User: The target is a ChrR-like cupin domain-containing protein: MTTEHMRDEMVFFGLHVKDGRRWYSIDERDWRPMKIGGTVLPGFFWIPVADDENGAWSSYWMRLQPGARSLEHRHDSTELIVILDGVFTDDDGTDFLPGHTVSYPAGSRHSTSSKEGCTVLVVAHTGSTLVSQSQPTRA

The starting nanobody, numbered sequentially along its chain, is: DVQLQASGGGSVQAGGSLRLSCVASQNVFDGAGLGWYRQVPGSQRERVALIFDTSEDYAGSVEGRFTISRDNAKNSIYLQMNNLKPEDSAVYYCRANDFPVYWGQGTQVTVSS

This is the structural model for those sequences.
């Protein structure tokens, strides 16, 4: 009967909370396989980071293992990607390096890869949309 | 295309209970961060509850009274709301933080004193 979730609900090893302040560090134990619509995206892992309390944006770390690549996908909303480590490669062959920041507007389509692996921070707009249509998050 | 449908709202007296449901048209809840938000007219939307894997997090104002849960087989999440107060009156929205993020259209909860 006794499943005890402690009040602090420390979901991630790299999350530290004090008086409402939340600070996040990457802990290797926290990586989760990335899934899109329930399907695992091979070689992609993520850790949730700050999530806007009003639901307007969310953020996460994403890691690409060496040789990982995605299929072409569409960004339904604006995304900002900050390269933290390694090389993040866009489908036009452009390499982004640590310290680079890339902004993808809503409606962008591309595939991504990393020959040597990389770690990035993603910040994405997650604002509400009408959901009576087949495309509820389109910009 | 994914649609989230929230339901179960209604009018209830203070101290009462309601159970909200949110059903997805496709399997987008597995591996996603899931949550309920609420908005009172004239205010910003606020997060009420989140669930990710087995971990749950609640706004302080509802902790101990509200419970989020998930049934992956039915592509559904729920919010059990007990000991309701007038300040809980709001439109409640479900969200699935998949890639991309999906929002439901909302369901009205009204609590009378």
């Amino acid at each position: 009967m006794t499943t005890e979730h402690m009040r602090d609900e420390m979901v991630f090893f790299g999350l530290h909370v004090k008086d409402g302040r939340r600070w996040y560090s990457i802990d290797e134990r926290d990586w989760r396989p990335m899934k899109i619509g329930g399907t695992v995206l091979p070689g992609f892992f993520w850790i949730p980071v700050a999530d806007d309390e009003n639901g307007a944006w969310s953020s996460y770390w994403m890691r690409l293992q060496p040789g990982a690549r995605s299929l072409e996908h569409r960004h339904d909303s604006t995304e900002l990607i900050v390269i933290l480590d390694g090389v993040f490669t866009d489908d036009d062959g452009t390499d982004f390096l640590p310290g680079h920041t890339v902004s993808y507007p809503a409606g962008s389509r591309h595939s991504t890869s990393s020959k040597e692996g990389c770690t990035v921070l993603v910040v994405a707009h997650t604002g509400s949309t009408l959901v009576s249509q087949s495309q509820p998050t389109r910009a | 295309d994914v649609q989230l449908q929230a339901s179960g709202g209604g009018s209830v007296q203070a101290g009462g209970s309601l159970r909200l449901s949110c059903v997805a048209s496709q399997n987008v809840f597995d591996g996603a961060g899931l949550g309920w938000y609420r908005q009172v007219p004239g205010s910003q939307r606020e997060r009420v509850a989140l669930i990710f894997d087995t971990s749950e997090d609640y706004a302080g104002s509802v902790e101990g009274r509200f419970t989020i849960s998930r049934d992956n087989a039915k592509n559904s999440i729920y919010l059990q709301m007990n000991n309701l107060k007038p300040e809980d009156s709001a439109v409640y929205y479900c969200r699935a933080n998949d890639f991309p993020v999906y929002w439901g259209q909302g369901t009205q909860v009204t609590v009378s004193s």

Expert: Every structure and effect on binding described here comes from computation rather than experiment.

User: What do Asp57Gln and Phe99Tyr do to the nanobody?

Expert: Computed binding goes down sharply. Originally, binder Phe99 in CDR3 rests against the target's Met34, Trp46 and Tyr60, while binder Asp57 in CDR2 grazes target Arg22. The variant has no reliable placement. An added hydroxyl may suit that hydrophobic patch poorly, but the two swaps cannot be judged separately. The starting sequence remains the working design.

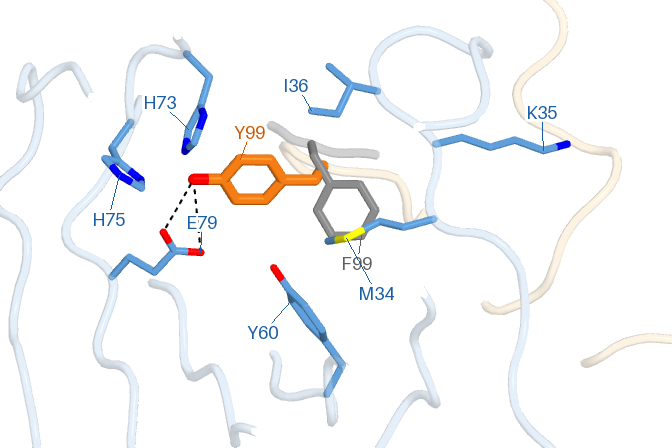
Phe99Tyr near target Met34, Lys35 and Tyr60, with the old side chain gray, the new one orange and target residues blue. The close-ups each come from a single predicted structure, whose polar contacts are dashed; a bond that most other predictions lack is treated as absent in the text.

User: How about Phe52Trp alone?

Expert: It gives a poorer predicted binder and is dropped. Phe52 in CDR2 nestles among the target's Phe12, Arg32, Trp46 and Pro48. The larger ring may be hard to accommodate in this setting, though the modelled complex is too uncertain to show why.

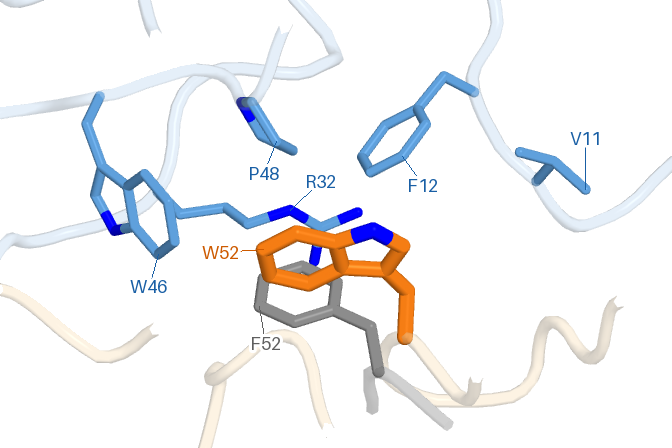
Phe52Trp beside target Phe12, Arg32, Trp46 and Pro48.

User: And Ser55Leu with Asn97Tyr?

Expert: The pair is predicted to be very harmful, so neither stays. Ser55 in CDR2 lies against target Val11, and Asn97 in CDR3 just reaches target Ser58. Both replacements are bulkier, which could crowd the interface, but no dependable pose emerges to confirm that.

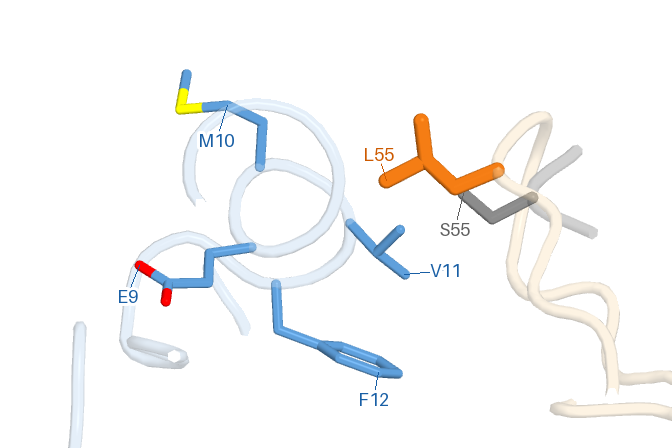
Ser55Leu near target Met10, Val11 and Phe12.

User: What happens with Phe52Trp, Glu56Thr, Asn97Lys and Asp98Thr together?

Expert: Computed binding goes up, and this becomes the working design. Where asparagine made little contact, binder Lys97 forms a salt bridge with target Asp51, lies against target Trp46 and hydrogen-bonds to the backbone of target Ser59. Lysine plausibly fits because it offers both a greasy stem and a positive tip.

Binder Trp52 keeps the old ring's neighbors, position 56 still has no lasting contact, and Thr98 trades a hydrogen bond to target Gly37 for a light touch on target Lys35. The nanobody repositions, and its Tyr37 and Arg47 lose their bonds to target Asp51. Since Phe52Trp alone is unfavorable, its companions probably matter, but none is isolated.

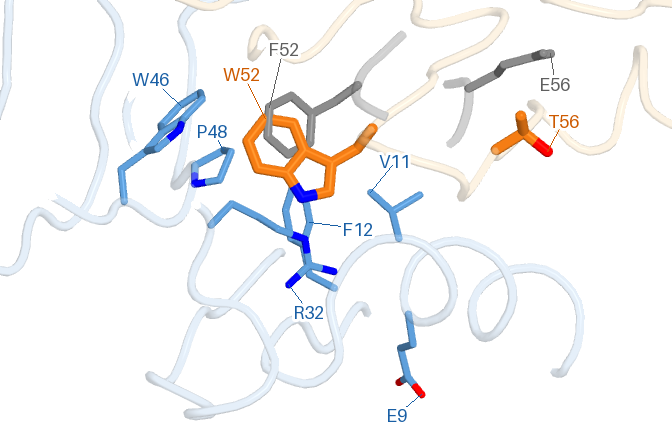
Phe52Trp and Glu56Thr with target Glu9, Phe12, Arg32 and Trp46.

User: What about Asn27Thr, Trp52Leu, Asp57Val and Phe99Val?

Expert: This design underperforms in silico and is set aside. In a shifted pose, binder Leu52 touches target Met10 and Phe12 but leaves Arg32, Trp46 and Pro48, while binder Val99 loses target Ile36 and Trp46. Binder Thr27 contacts target Gly37 without the former hydrogen bond, and binder Asp30 loses its salt bridge to target Lys35. Binder Val57 gains target Glu9 and Met10, apparently too little to compensate.

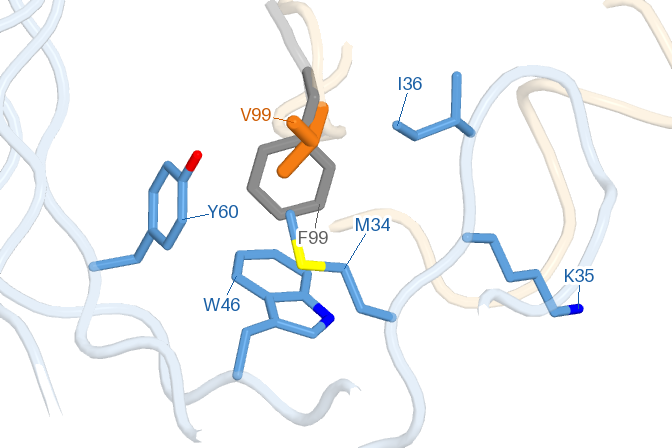
Phe99Val among target Met34, Ile36, Trp46 and Tyr60.

User: How does Lys97Pro fare?

Expert: Computed binding goes down steeply, with no trustworthy pose, so the binder keeps Lys97. Proline cannot supply the salt bridge to target Asp51 or the side-chain hydrogen bond to target Ser59. Its ring also restricts the backbone and may distort CDR3.

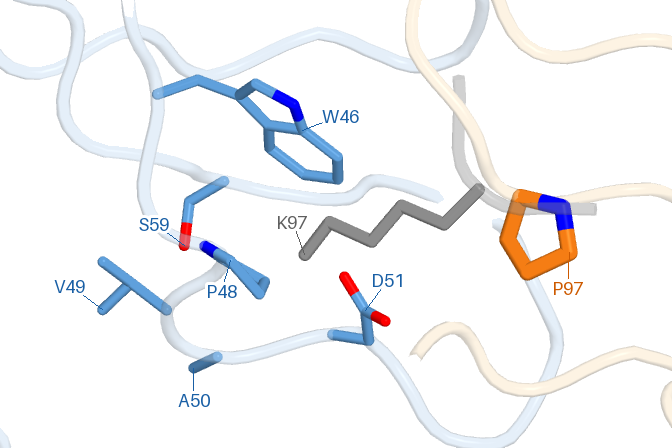
Lys97Pro near target Trp46, Asp51 and Ser59.

User: And Phe99Leu?

Expert: That makes a much poorer predicted binder and is not kept. Leucine still meets the target's Met34, Trp46 and Tyr60, but loses Ile36 as the nanobody moves, while gaining a backbone hydrogen bond with target Gly37. These modest changes do not explain so large a drop.

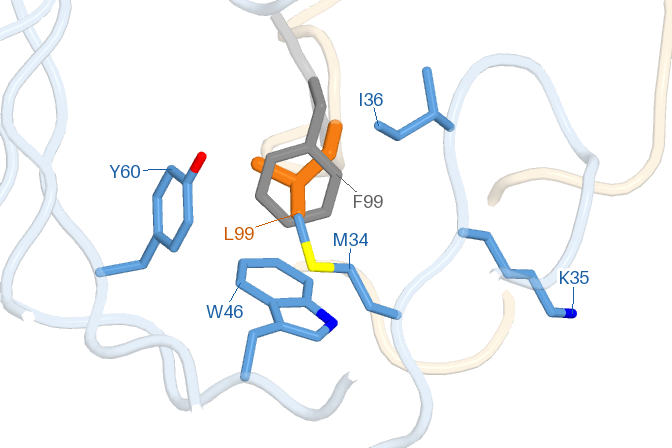
Phe99Leu with target Met34, Ile36, Trp46 and Tyr60.

User: What comes of Gly33Leu plus Asp57Asn?

Expert: The pair strongly outperforms the working design in silico, and both swaps are carried forward. In CDR1, Gly33 only skims target Trp46, whereas Leu33 settles against target Pro48. Binder Asp57 sits near the similarly negative target Asp8, whereas neutral Asn57 rests on target Val11. Added hydrophobic contact and relief of repulsion could each contribute. As the pose adjusts, binder Arg47 gains a salt bridge to target Glu53 and binder Leu50 meets target Val11, though binder Val101 leaves target Thr126.

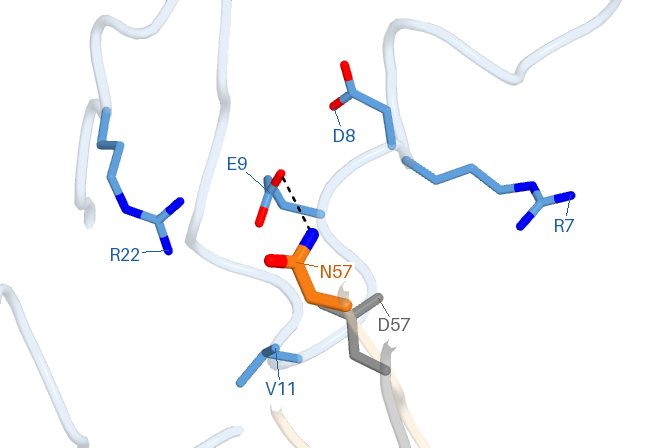
Asp57Asn near target Asp8, Glu9 and Val11.

User: What is the effect of Gly31Tyr and Arg95His?

Expert: Computed binding holds about level, and the working design stands. Tyr31 in CDR1 reaches target Arg32 and Pro33 and makes a backbone hydrogen bond to target Trp46, which glycine only brushes. His95 in CDR3, however, gives up arginine's salt bridge to target Asp51. A gain and a loss may be cancelling.

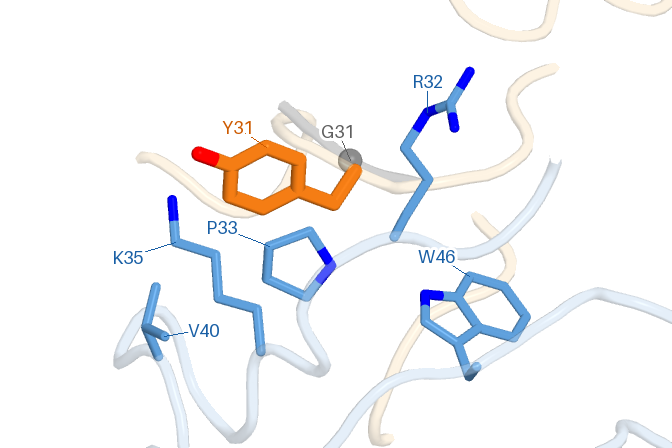
Gly31Tyr beside target Arg32, Pro33 and Trp46.

User: And Asn57Ser?

Expert: It is predicted to be harmless but brings no advantage, so binder Asn57 stays. Serine exchanges contact with target Val11 for target Asp8 and Glu9, hydrogen-bonding to the Asp8 backbone. Either small, neutral, polar residue seems acceptable beside this acidic stretch.

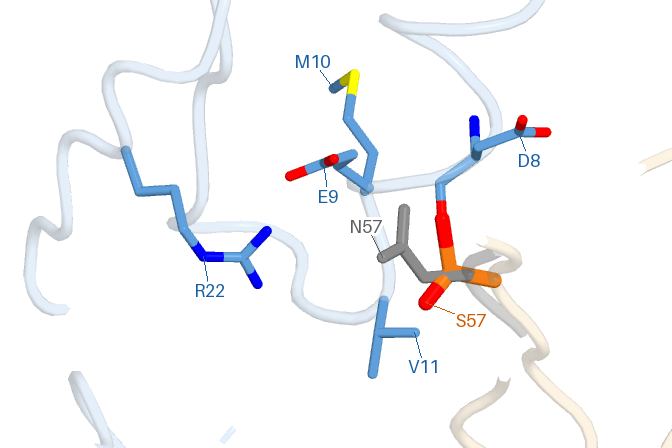
Asn57Ser with target Asp8, Glu9 and Val11.

User: How do Val28Tyr, Thr56Ser, Pro100Glu and Tyr102Val turn out?

Expert: Together they underperform badly in silico and are discarded. Binder Tyr28 gains contact with target Gly38, and binder Glu100 meets target Ile36 and hydrogen-bonds to the Gly37 backbone. Binder Ser56 remains peripheral, and Val102 loses a faint touch on target Gly37. With the pose altered, binder Phe99 loses its hold on target Lys35 and Gly37, and binder Lys97 moves from target Pro48 toward Ser58 and Tyr60. Removing proline may reshape CDR3, but the cause is unresolved.

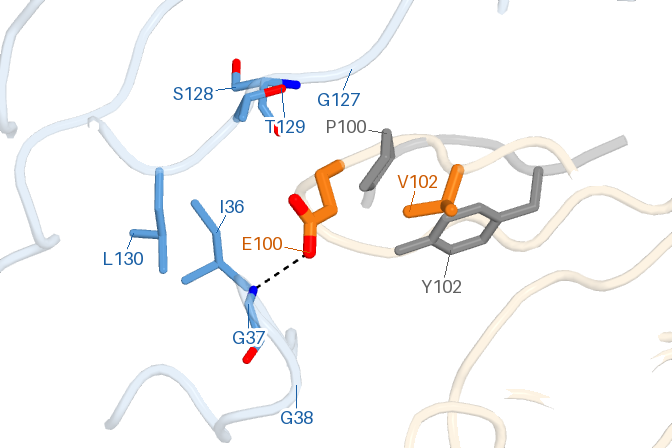
Pro100Glu and Tyr102Val near target Ile36, Gly37 and Ser128.

User: What about Gly31Lys, Ser55Asp, Asn57Asp and Arg95Ile?

Expert: This is a far poorer predicted binder with no credible placement, and nothing is retained. Binder Ser55 and Asn57 both lean on target Val11, and the serine bonds to the backbone of target Met10. Aspartates there might be repelled by target Asp8 and Glu9. Binder Ile95 also cannot form the salt bridge to target Asp51, and binder Lys31 may bring positive charge near target Arg32.

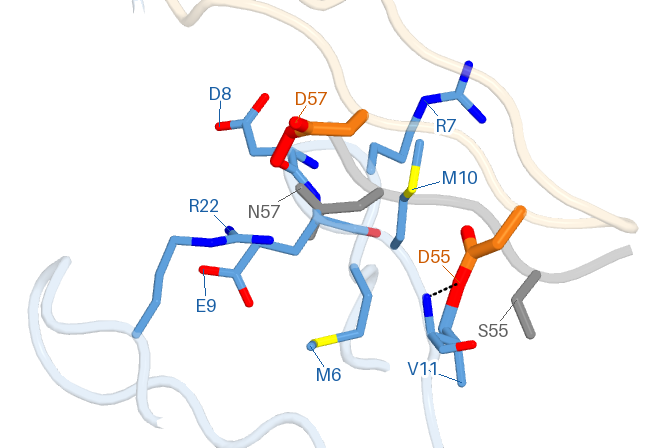
Asn57Asp and Ser55Asp alongside target Asp8, Glu9, Met10 and Val11.

User: What does Phe99Leu do in the current working design?

Expert: Again it is predicted to be very harmful and is left out. Binder Phe99 now contacts the target's Met34, Lys35, Ile36, Trp46 and Tyr60, with a backbone hydrogen bond to Gly37. Leucine retains only Met34 and Tyr60, suggesting that its branched shape substitutes poorly for the flat ring.

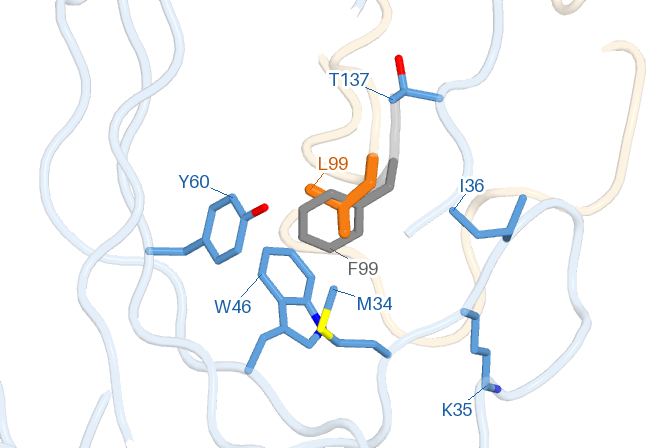
Phe99Leu amid target Met34, Lys35, Ile36, Trp46 and Tyr60.

User: And Phe99Gly?

Expert: Computed binding goes up, and the swap joins the working design. Glycine merely grazes target Met34, Trp46 and Tyr60, but the nanobody resettles. Its Val2 meets target Gly37, its Asn27 makes a backbone hydrogen bond to target Lys35, and its Tyr37 touches target Asn54. Losses include the salt bridge from binder Asp30 to target Lys35.

Local packing does not explain the gain. Perhaps phenylalanine supports one loop arrangement and flexible glycine allows another, while leucine suits neither.

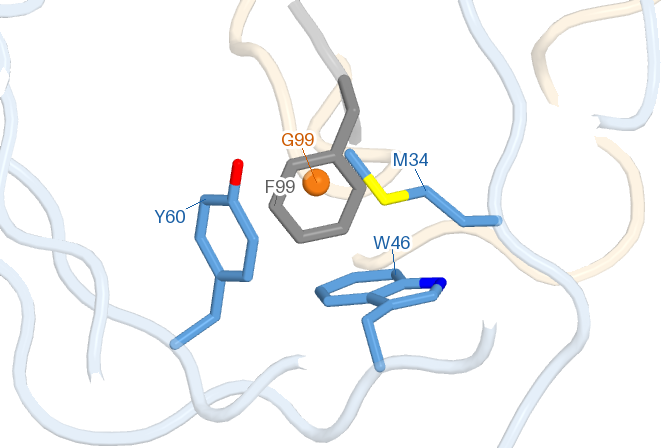
Phe99Gly near target Met34, Trp46 and Tyr60, with the old binder laid onto the new pose.

User: What follows from Asp30Glu?

Expert: Computed binding is essentially unchanged, and Asp30 stays in CDR1. Both residues hydrogen-bond to target Lys35 through their backbone, so side-chain length probably matters little.

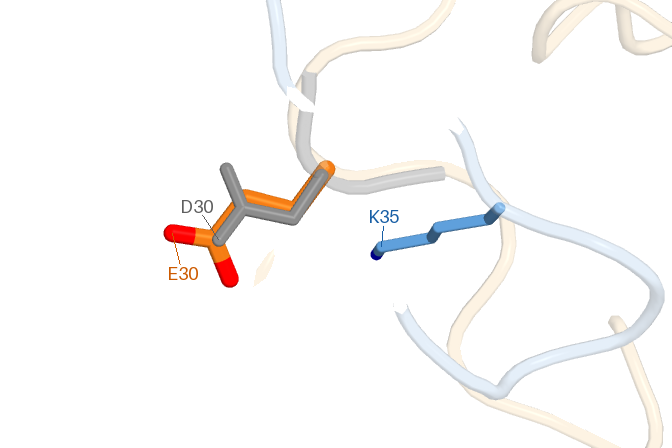
Asp30Glu beside target Lys35.

User: How about Trp52Lys, Asn57Leu, Thr98Ile and Tyr102Trp?

Expert: The design underperforms by a wide margin in silico and is dropped. Binder Lys52 replaces broad aromatic packing with a positive charge near target Arg32. Binder Ile98 loses threonine's hydrogen bonds to target Lys35 and Trp46, and binder Trp102 loses tyrosine's bond to target Gly37. Binder Leu57 contacts target Met6 instead of Phe12. Several of these changes could share the blame.

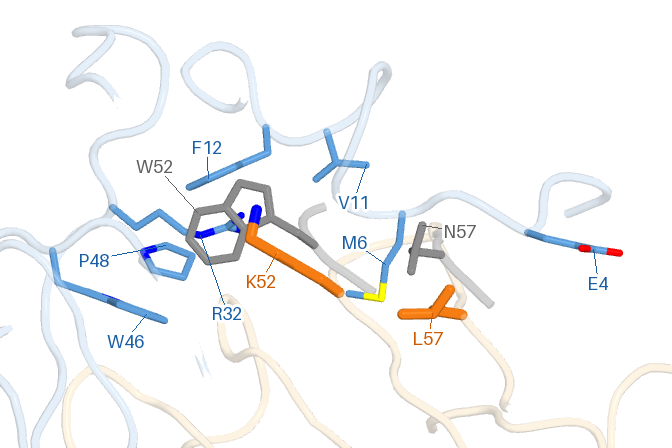
Trp52Lys and Asn57Leu with target Met6, Phe12, Arg32 and Trp46.

User: What do Gly31Ser and Leu50Tyr do?

Expert: They are predicted to be harmless, without enough benefit to change the working design. Binder Ser31 stays at the fringe near target Arg32, and Tyr50 in CDR2 rests on target Val11 rather than Phe12. Binder Asp30 exchanges its backbone bond to target Lys35 for a salt bridge. The trades appear roughly even.

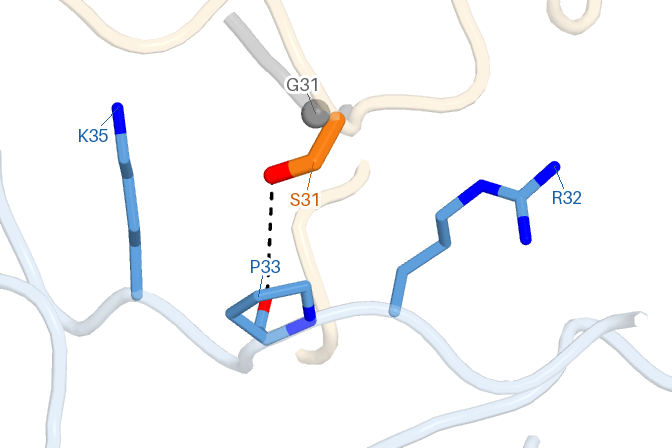
Gly31Ser near target Arg32, Pro33 and Lys35.

User: And Gly99Ser with Tyr102Val?

Expert: Computed binding goes down a long way, so neither is adopted. Binder Ser99 sits more closely against target Met34 and Tyr60 and bonds to the Lys35 backbone, but binder Val102 loses the hydrogen bond to target Gly37. The pose changes too, separating binder Leu33 from target Phe12 and costing binder Tyr37 and Arg45 interactions with target Asn54. Lost flexibility, the missing tyrosine or both could be responsible.

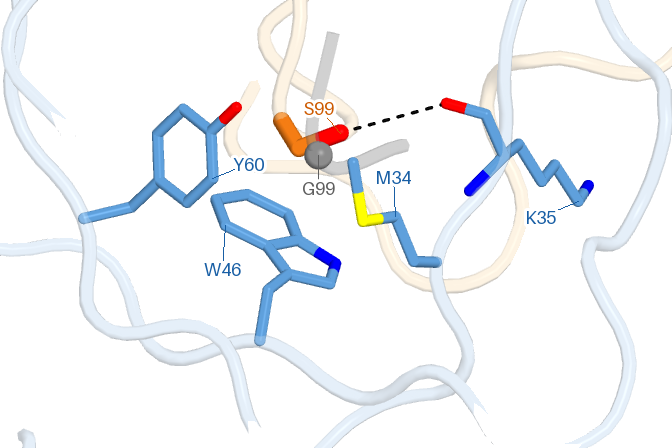
Gly99Ser among target Met34, Lys35, Trp46 and Tyr60.

User: Which design is best overall, and what does this target want?

Expert: The working design with Gly33Leu, Phe52Trp, Glu56Thr, Asp57Asn, Asn97Lys, Asp98Thr and Phe99Gly is a far better predicted binder than the start, and its interface is modelled with confidence.

Its sequence is: DVQLQASGGGSVQAGGSLRLSCVASQNVFDGALLGWYRQVPGSQRERVALIWDTSTNYAGSVEGRFTISRDNAKNSIYLQMNNLKPEDSAVYYCRAKTGPVYWGQGTQVTVSS

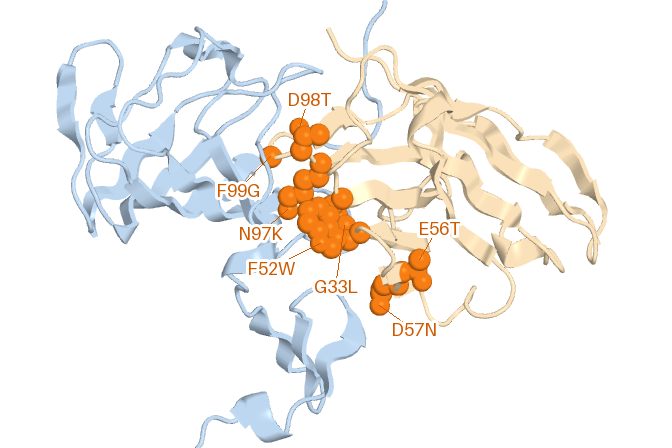
The whole final complex, with the target pale blue, the binder pale orange and side chains that differ from the start as orange spheres.

The predictions favor an aromatic residue at binder position 52 and a hydrophobic one at 33, covering the target's Phe12, Trp46 and Pro48 patch, with binder Asp53 pairing with target Arg32 nearby. They favor positive charge facing target Asp51, from binder Lys97 and Arg95, and a small, neutral, polar residue at binder position 57.

Along the target's Lys35 to Gly37 loop, the preferred model relies on hydrogen bonds from binder Asn27, Asp30, Thr98 and Tyr102, with glycine at binder position 99 ahead of phenylalanine. The framework contributes too, through binder Tyr37, Arg45, Arg47 and Trp103 against target Glu53 to Gly55. Binder positions 30 and 31 appear to tolerate some variation.

The predictions disfavor proline at binder position 97 and leucine at 99. Less certainly, because the swaps come in groups, they argue against acidic residues at 55 and 57, a nonaromatic residue at 52, and replacing Tyr102.